# Side-chain replacements in a minibinder against a Bacillota ATPase

The target was an ATPase from Bacillota, possibly a single domain of it.

Target sequence: MAVRHYFLGANTGGGFVSVYDEFCPPECGVFLWVLKGGPGCGKSSFMKAIGRAAEDAGLDVEYVLCSGDPDSVDGVYVPAWQVAYVDGTAPHVREVPFPAASGAYLDLGQFYRCEELVPKLSELMRLTERYRAHYARAYDELRQAKALHDELESVYNPHVDFDGVYKLAEDHIQKIKKSHCKPAENGVE

Starting binder sequence: SDEAREEAYKEYRRTIKSIYAYLKYRGSSDEKIFNILMKFLEGVAEDLREDQYEKLKDLIIELINS

Folding the sequences together gives this model.
Amino acid sequence: MAVRHYFLGANTGGGFVSVYDEFCPPECGVFLWVLKGGPGCGKSSFMKAIGRAAEDAGLDVEYVLCSGDPDSVDGVYVPAWQVAYVDGTAPHVREVPFPAASGAYLDLGQFYRCEELVPKLSELMRLTERYRAHYARAYDELRQAKALHDELESVYNPHVDFDGVYKLAEDHIQKIKKSHCKPAENGVE
Amino acid sequence: SDEAREEAYKEYRRTIKSIYAYLKYRGSSDEKIFNILMKFLEGVAEDLREDQYEKLKDLIIELINS
């Protein structure tokens, strides 16, 4: 039994960049379940439950970890069952290329209690607008910080003795290597 | 922001190694793996200093030639 974990994407100042489409592509012959649903609908918990069941059966399992939260998963593949599940919602939207033949969709939003949520629609809209506004400001601040840092570096870099810095670093590396070489090497040198 | 660039570099280095390991395990050709990894690197390049970009490019070449 092998349980493997992969990071196949990264968050950047410009958005999410990934190779998620390379996880269980159609030509590999695996039936792909694409999970859809809104916030908190249980996509990661569902995939962990699938993976746990396969692990308990002594089977190989592959997980795709969320780059923003490694305790969360964005995908699971069980080779022995020839089936995979992926979170197909933004920012890593994924679609089934050949419906019914290569995969299908699972809508976990069906487990929301709609009658309890409909009266809260105005509150949900207000909260969604506020959190999106906070995200937009955060991304804008990251872009501005990056631009200013690049400008700062451009002022400093021509005036830095990098050869001296690298020479100092090499000296420290050699001292570290000698301290990890145990008494026989230290005693001879 | 130096901390942000170093954290981004560490994340992208980890992710490049992880993508390589995955694609190699799945039996993708070295040519396909190189193209996918370089596309990923170009996608994250705006967050990197030039020396960090070159280090990640060297890593990709090193992985392919291993």

All structures here were computed, and every gain, loss or tie was likewise an estimate, not a measurement.

## R5K + D30N + E46P

The replacements R5K + D30N + E46P left predicted binding about the same as in the starting design. Arg5, in the binder's first helix, had formed a salt bridge with target Asp150, whereas lysine found no lasting partner. In the second helix, neither Asp30 nor Asn30 held a steady contact, and proline gave up Glu46's faint touch on target Lys146. The salt bridge therefore seemed dispensable, although opposing effects could have cancelled. The starting design remained the current lead.

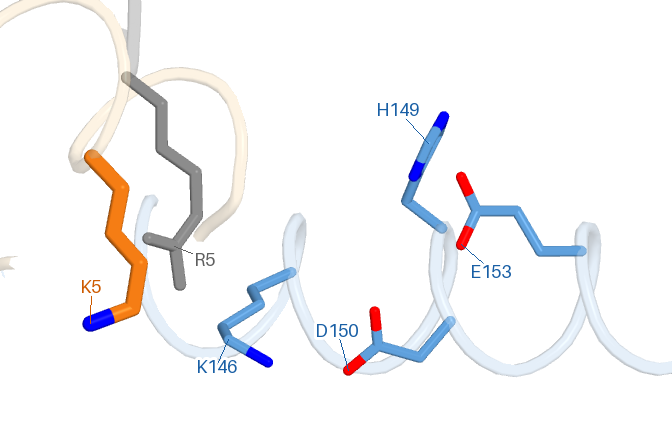
Binder replacement R5K with target Lys146, His149, Asp150 and Glu153, showing the old side chain in gray, the new one in orange and target residues in blue. These views use one predicted model apiece and draw its polar contacts as dashes; some don't hold up in repeat predictions, and the text doesn't count them.

## I19L + L23F

With I19L + L23F, the design came out far behind the current lead in the prediction. Both positions lay in the binder's first helix. Leu19 rested against target Leu8 and Val19, as isoleucine had, while Phe23 kept leucine's contact with target Glu22 and also reached Val19. Although new contacts appeared elsewhere, binder Lys32 lost its salt bridge to target Glu22, and binder Ile36 parted from target Val19. This pair alone could not show which replacement was responsible.

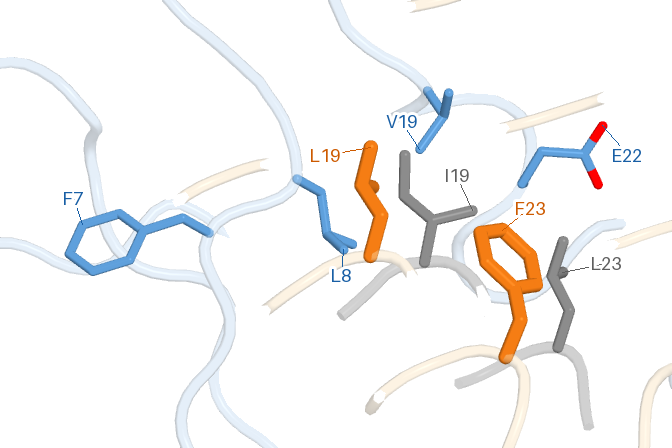
Binder replacements I19L + L23F with target Phe7, Leu8, Val19 and Glu22.

## I19L

On its own, I19L was predicted to weaken binding greatly, so the previous loss did not require L23F. Leucine still met target Leu8 and Val19, but binder Ile36 again lost touch with target Val19. Isoleucine and leucine are equal in size and differ in where they branch. The likely lesson was that this hydrophobic patch was sensitive to shape, and that keeping the same neighbors did not guarantee the same fit.

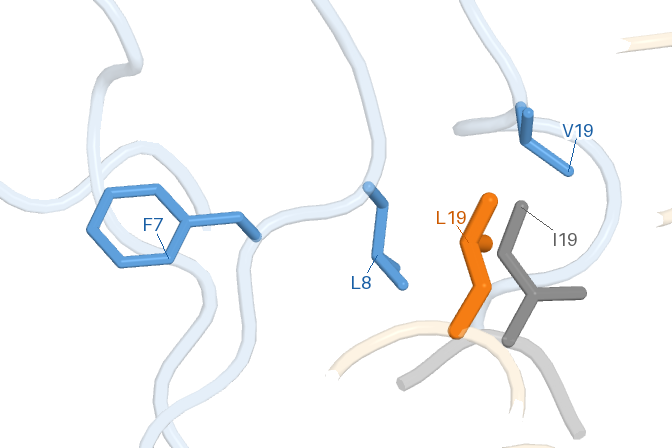
Binder replacement I19L beside target Phe7, Leu8 and Val19.

## E11R + R26Y + E46D

The combination E11R + R26Y + E46D was predicted to diminish binding. In the binder's first helix, Glu11 had leaned on target Ala10, and arginine instead hydrogen-bonded to the backbone of target Asn11. Binder Tyr26 stayed against target Tyr77 but exchanged arginine's salt bridge with target Glu62 for a hydrogen bond and packing. Binder Asp46 met target Lys146 more fully than glutamate had. Losing the charge pair was a plausible cost, but no single replacement was isolated.

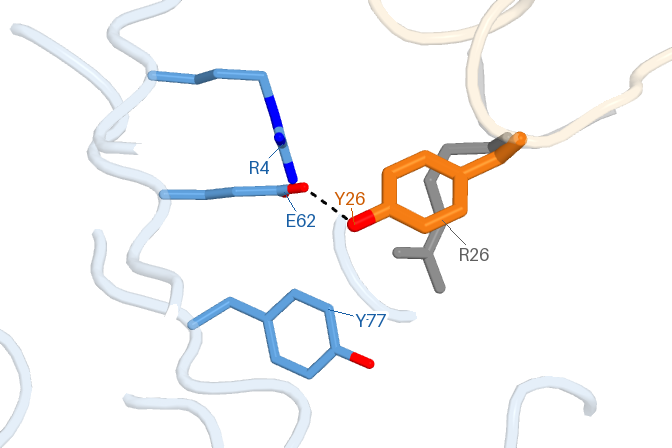
R26Y with target Arg4, Glu62 and Tyr77, the old binder superimposed on the new pose.

## E11Y

E11Y came out behind in the prediction. Tyrosine preserved glutamate's contact with target Ala10 and added both packing and a backbone hydrogen bond at target Asn11. Meanwhile, binder Tyr12 lost its own hydrogen bond to that backbone, and binder Asp47 no longer lay against target Thr12. The new ring may have competed with its neighbor for the same target loop, gaining contacts at the expense of more useful ones.

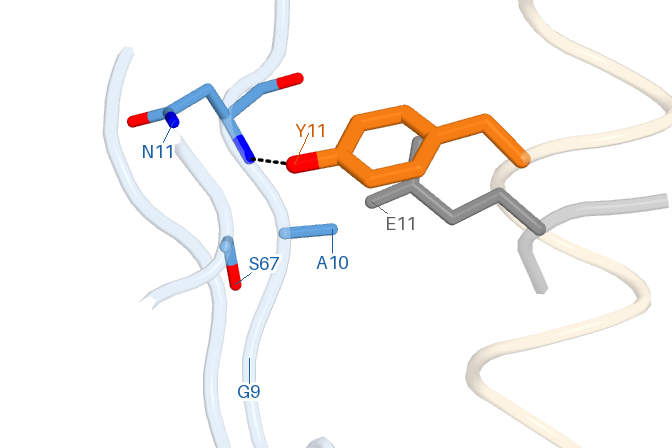
Binder replacement E11Y near target Gly9, Ala10, Asn11 and Ser67.

## F40Y

Adding a hydroxyl through F40Y was predicted to weaken binding. Phe40, in the binder's second helix, had spanned target Ala10 and Val17, and tyrosine retained only Val17. The hydrogen bond from binder Tyr12 to the backbone of target Asn11 also disappeared. A hydroxyl is costly to bury without a partner, so it probably suited these small nonpolar side chains poorly.

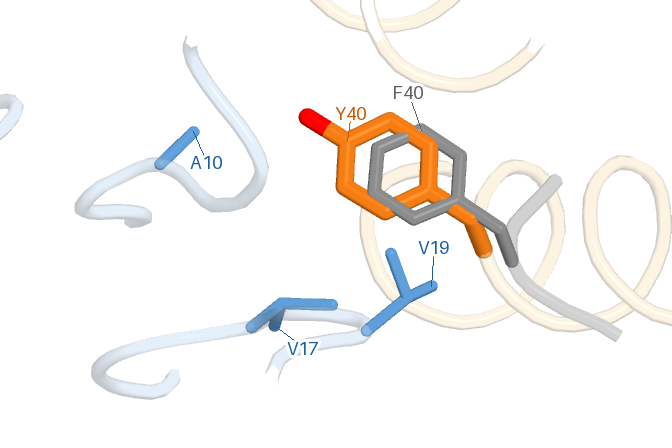
Binder replacement F40Y with target Ala10, Val17 and Val19.

## R14M + Y22H + R26Y

The prediction put R14M + Y22H + R26Y far behind the current lead. All three original residues had reached the target from the first helix: Arg14 to Phe7, Tyr22 to Tyr6, Leu8, Phe23 and nearby backbone, and Arg26 to Glu62 and Tyr77. The altered binder could not be placed reliably, so its contacts offered no explanation. Disturbing several attachment points together may have been too much.

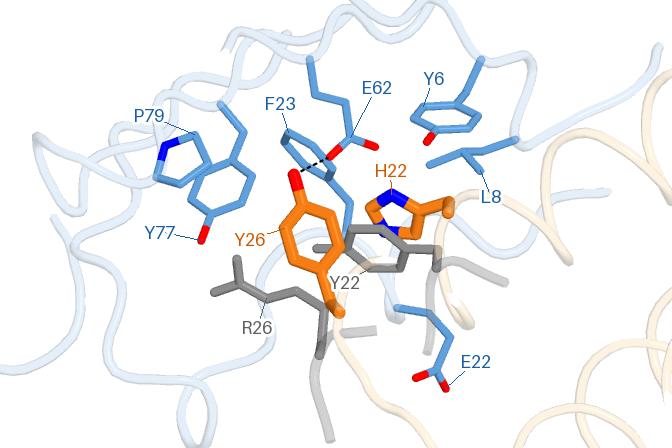
Binder replacements Y22H + R26Y with target Tyr6, Leu8, Glu22, Phe23, Glu62 and Tyr77.

## R26K

R26K was predicted to strengthen binding, and this design became the current lead. Lysine preserved the salt bridge to target Glu62 while giving up arginine's contact with target Tyr77. Binder Tyr25 gained a hydrogen bond to Glu62, and binder Tyr22 lost one to the backbone of target Cys24. Together with the designs containing R26Y, this suggested that positive charge mattered more here than contact with Tyr77. The contacts did not settle why lysine surpassed arginine.

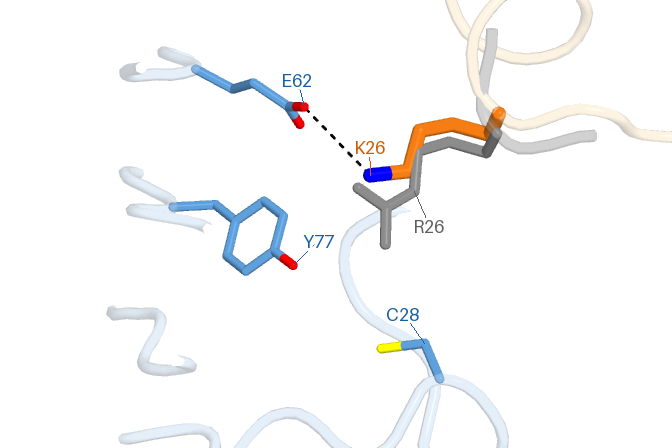
Binder replacement R26K beside target Cys28, Glu62 and Tyr77.

## F40L

Made on the new lead, F40L was predicted to diminish binding sharply. Leucine touched target Val17 but lost phenylalanine's contact with Ala10, and binder Val44 also separated from Val17. Hydrophobic character alone thus appeared insufficient. Both leucine and tyrosine had lost target Ala10, which pointed to a need for the reach and flat shape of an unsubstituted ring.

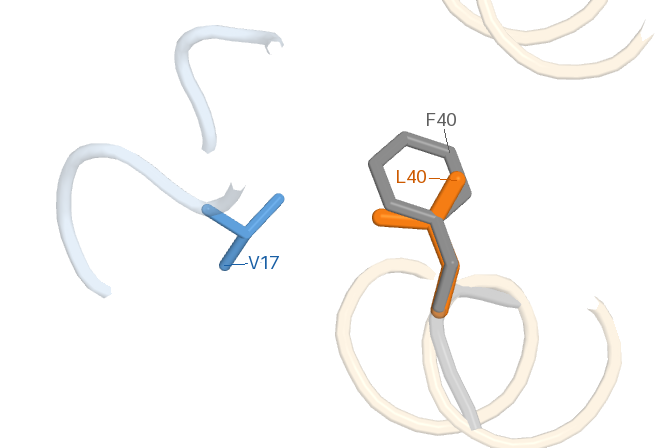
F40L with target Val17, the old binder overlaid on the new pose.

## Y25F + E46I

The pair Y25F + E46I came out ahead in the prediction and was carried forward with R26K. Binder Phe25 lay against target Arg4 as tyrosine had, but lacked the hydroxyl that had bonded to target Glu62. Binder Glu46 had no stable contact in the lead, whereas isoleucine grazed target Thr12, Gly13, Gly14, Arg143 and Lys146. Having fewer polar groups to strip of water may have helped, but the benefit could not be assigned to either replacement.

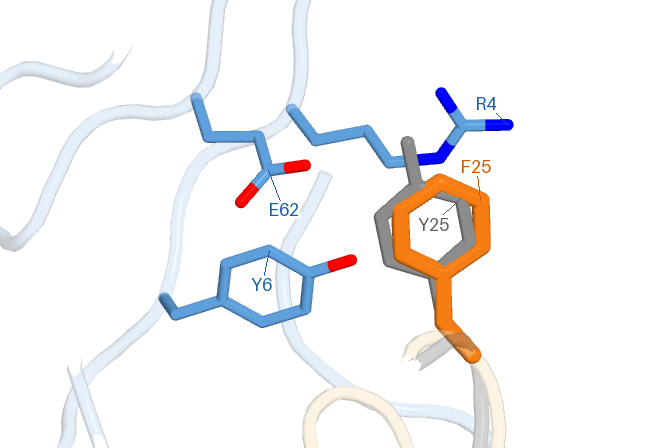
Y25F with target Arg4, Tyr6 and Glu62, the old binder aligned to the new pose.

## Y22L

Y22L was predicted to weaken binding severely. Binder Tyr22 had nestled among target Tyr6, Leu8, Glu22 and Phe23 while hydrogen-bonding to the backbone of Glu22. Leucine maintained much of that packing but lost Phe23 and the hydrogen bond. This site seemed to use both parts of tyrosine, the ring to reach its aromatic neighbors and the polar tip to engage the backbone.

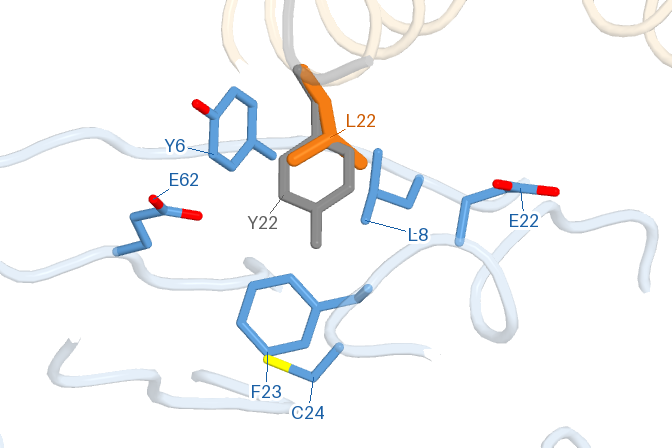
Binder replacement Y22L among target Tyr6, Leu8, Glu22, Phe23 and Cys24.

## A4V

A4V came out roughly level with the current lead in the prediction and was not kept. Near the start of the binder's first helix, alanine and valine each only brushed target Leu142. Binder Arg5 gained a contact with that leucine, to no evident benefit. Position 4 was probably too peripheral for a little extra hydrophobic bulk to matter.

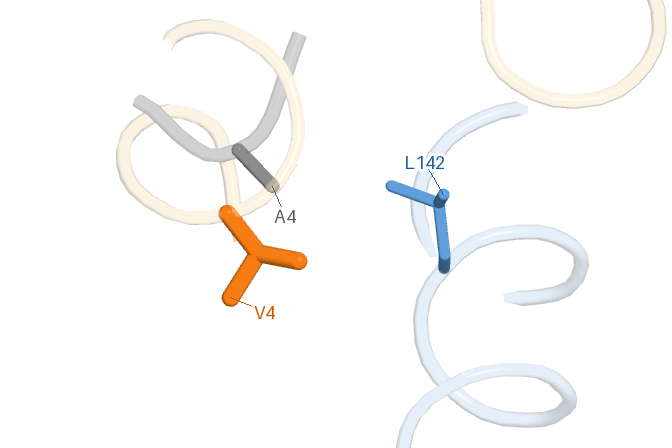
Binder replacement A4V near target Leu142.

## A21D

Predicted binding was essentially unchanged by A21D, and the current lead stood. Binder Ala21, in the first helix, had made only glancing contact with target Tyr6, and aspartate did the same. Although it adjoined the sensitive binder Tyr22, this position presumably remained exposed enough for water to accommodate a charge, since consecutive helical residues point in different directions.

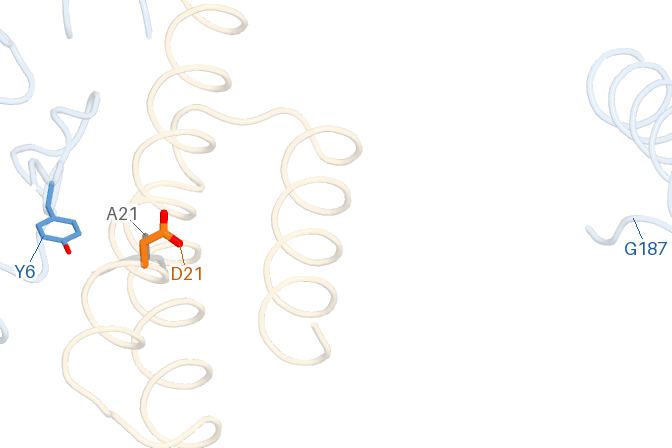
Binder replacement A21D with target Tyr6 and Gly187.

## A21D + K32R + I36L

Together, A21D + K32R + I36L were predicted to boost binding, and all three entered the current lead. Binder Asp21 again only skimmed target Tyr6. In the second helix, Arg32 maintained lysine's salt bridge with target Glu22, while Leu36 kept isoleucine's contact with Glu22 but lost target Val19. Because A21D alone had been neutral, the gain probably involved one or both of the other replacements. Arginine's broad charged group may have paired better with the carboxylate, though this was not tested separately.

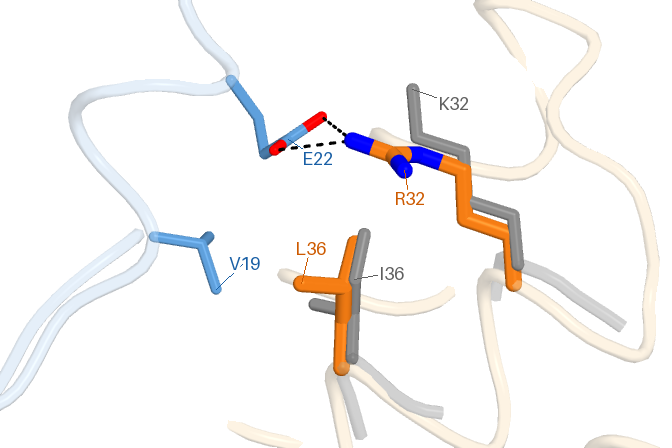
Binder replacements K32R + I36L beside target Val19 and Glu22.

## F40K

F40K fell far behind the current lead in the prediction. Binder Phe40 had covered target Gly9, Ala10 and Val17. Lysine instead lay along target Val17 and Val19 and hydrogen-bonded to the backbone of Ser18, while several contacts shifted elsewhere. Once again a replacement here had lost target Ala10, and the new hydrogen bonds apparently could not compensate for exchanging a nonpolar ring for a flexible, charged chain.

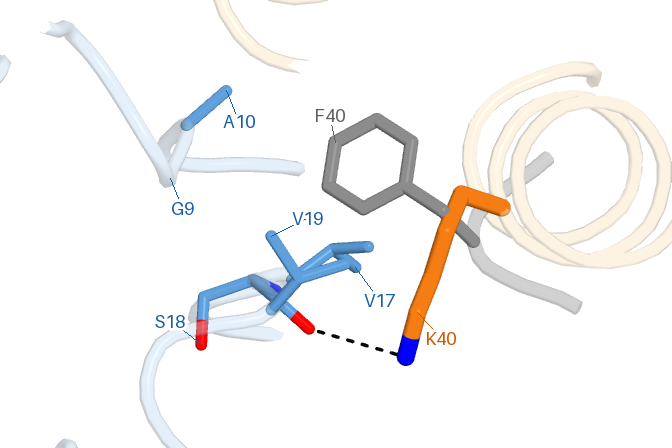
Binder replacement F40K with target Gly9, Ala10, Val17, Ser18 and Val19.

## E11M + D47F

The design carrying E11M + D47F was predicted to diminish binding. Binder Met11 settled against target Ala10, which glutamate only brushed in the lead. In the second helix, Asp47 had touched target Thr12 and hydrogen-bonded to the backbone of Gly13. Phenylalanine spread across target Thr12, Gly13, Gly14 and Leu142 without that bond, and binder Tyr12 lost its bond to the backbone of target Asn11. The added packing seemingly did not repay the lost polar contacts, though either replacement could have been responsible.

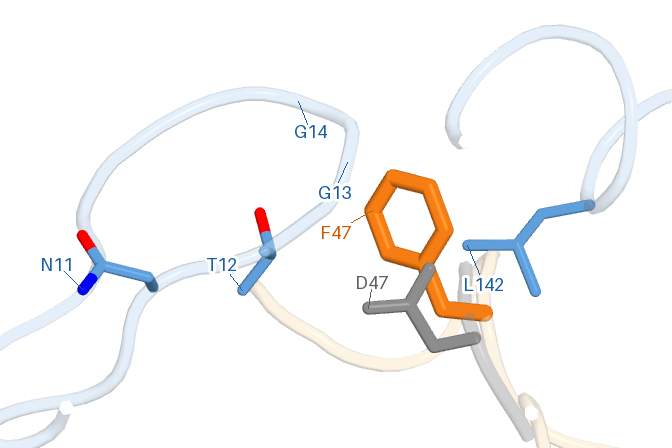
Binder replacement D47F with target Asn11, Thr12, Gly13, Gly14 and Leu142.

## D47H

D47H came out behind in the prediction, leaving the current lead in place. Histidine retained aspartate's contact with target Thr12 and its hydrogen bond to the Gly13 backbone, and also reached target Leu142. These contacts did not explain the loss. One inference consistent with both histidine and phenylalanine was that a compact, negatively charged side chain suited this target loop better than a ring.

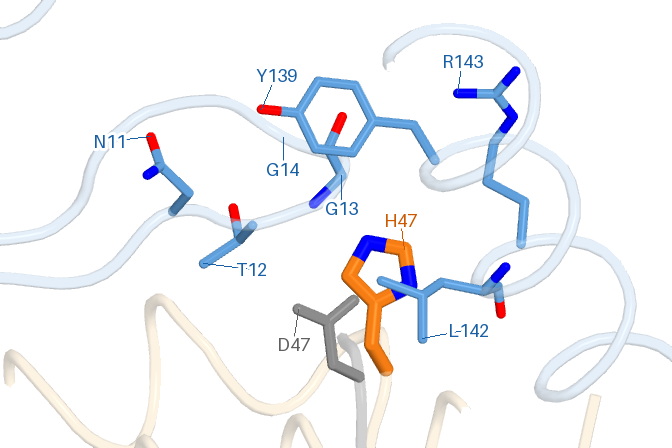
Binder replacement D47H with target Thr12, Gly13, Tyr139, Leu142 and Arg143.

## The final design

The best design overall carried A21D + Y25F + R26K + K32R + I36L + E46I. It came out far ahead of the starting design in the prediction, and its interface was modelled with confidence.

Final binder sequence: SDEAREEAYKEYRRTIKSIYDYLKFKGSSDERIFNLLMKFLEGVAIDLREDQYEKLKDLIIELINS

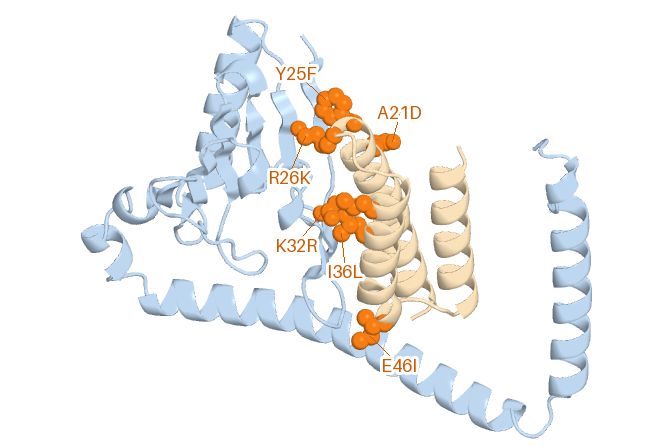
The whole final complex, with the target in pale blue, the binder in pale orange and side chains that differ from the start as orange spheres.

## What this target wanted from a binder

The predictions favored a closely fitted hydrophobic center: binder Ile19 against target Leu8 and Val19, binder Tyr22 among target Tyr6, Leu8 and Phe23, and binder Phe40 over target Gly9, Ala10 and Val17. Around it, binder Tyr12, Ser18 and Asp47 hydrogen-bonded to the target backbone at Asn11, Phe7 and Gly13, respectively, while binder Thr15 and Val44 added packing. Of these surrounding positions only 47 was varied, and aspartate fared best.

The favored designs also placed positive charges opposite two target glutamates, with binder Lys26 at Glu62 and binder Arg32 at Glu22. Lys26 was supported by a single replacement, whereas binder Arg32, Leu36, Phe25 and Ile46 were favored only within combinations. Binder positions 4 and 21 tolerated the changes tried.

The predictions argued against leucine at binder positions 19, 22 or 40, a hydroxyl or positive charge at 40, and the rings tried at 11 and 47. They favored preserving the shapes at the center and refining the residues around it, since extra contacts alone did not reliably strengthen predicted binding.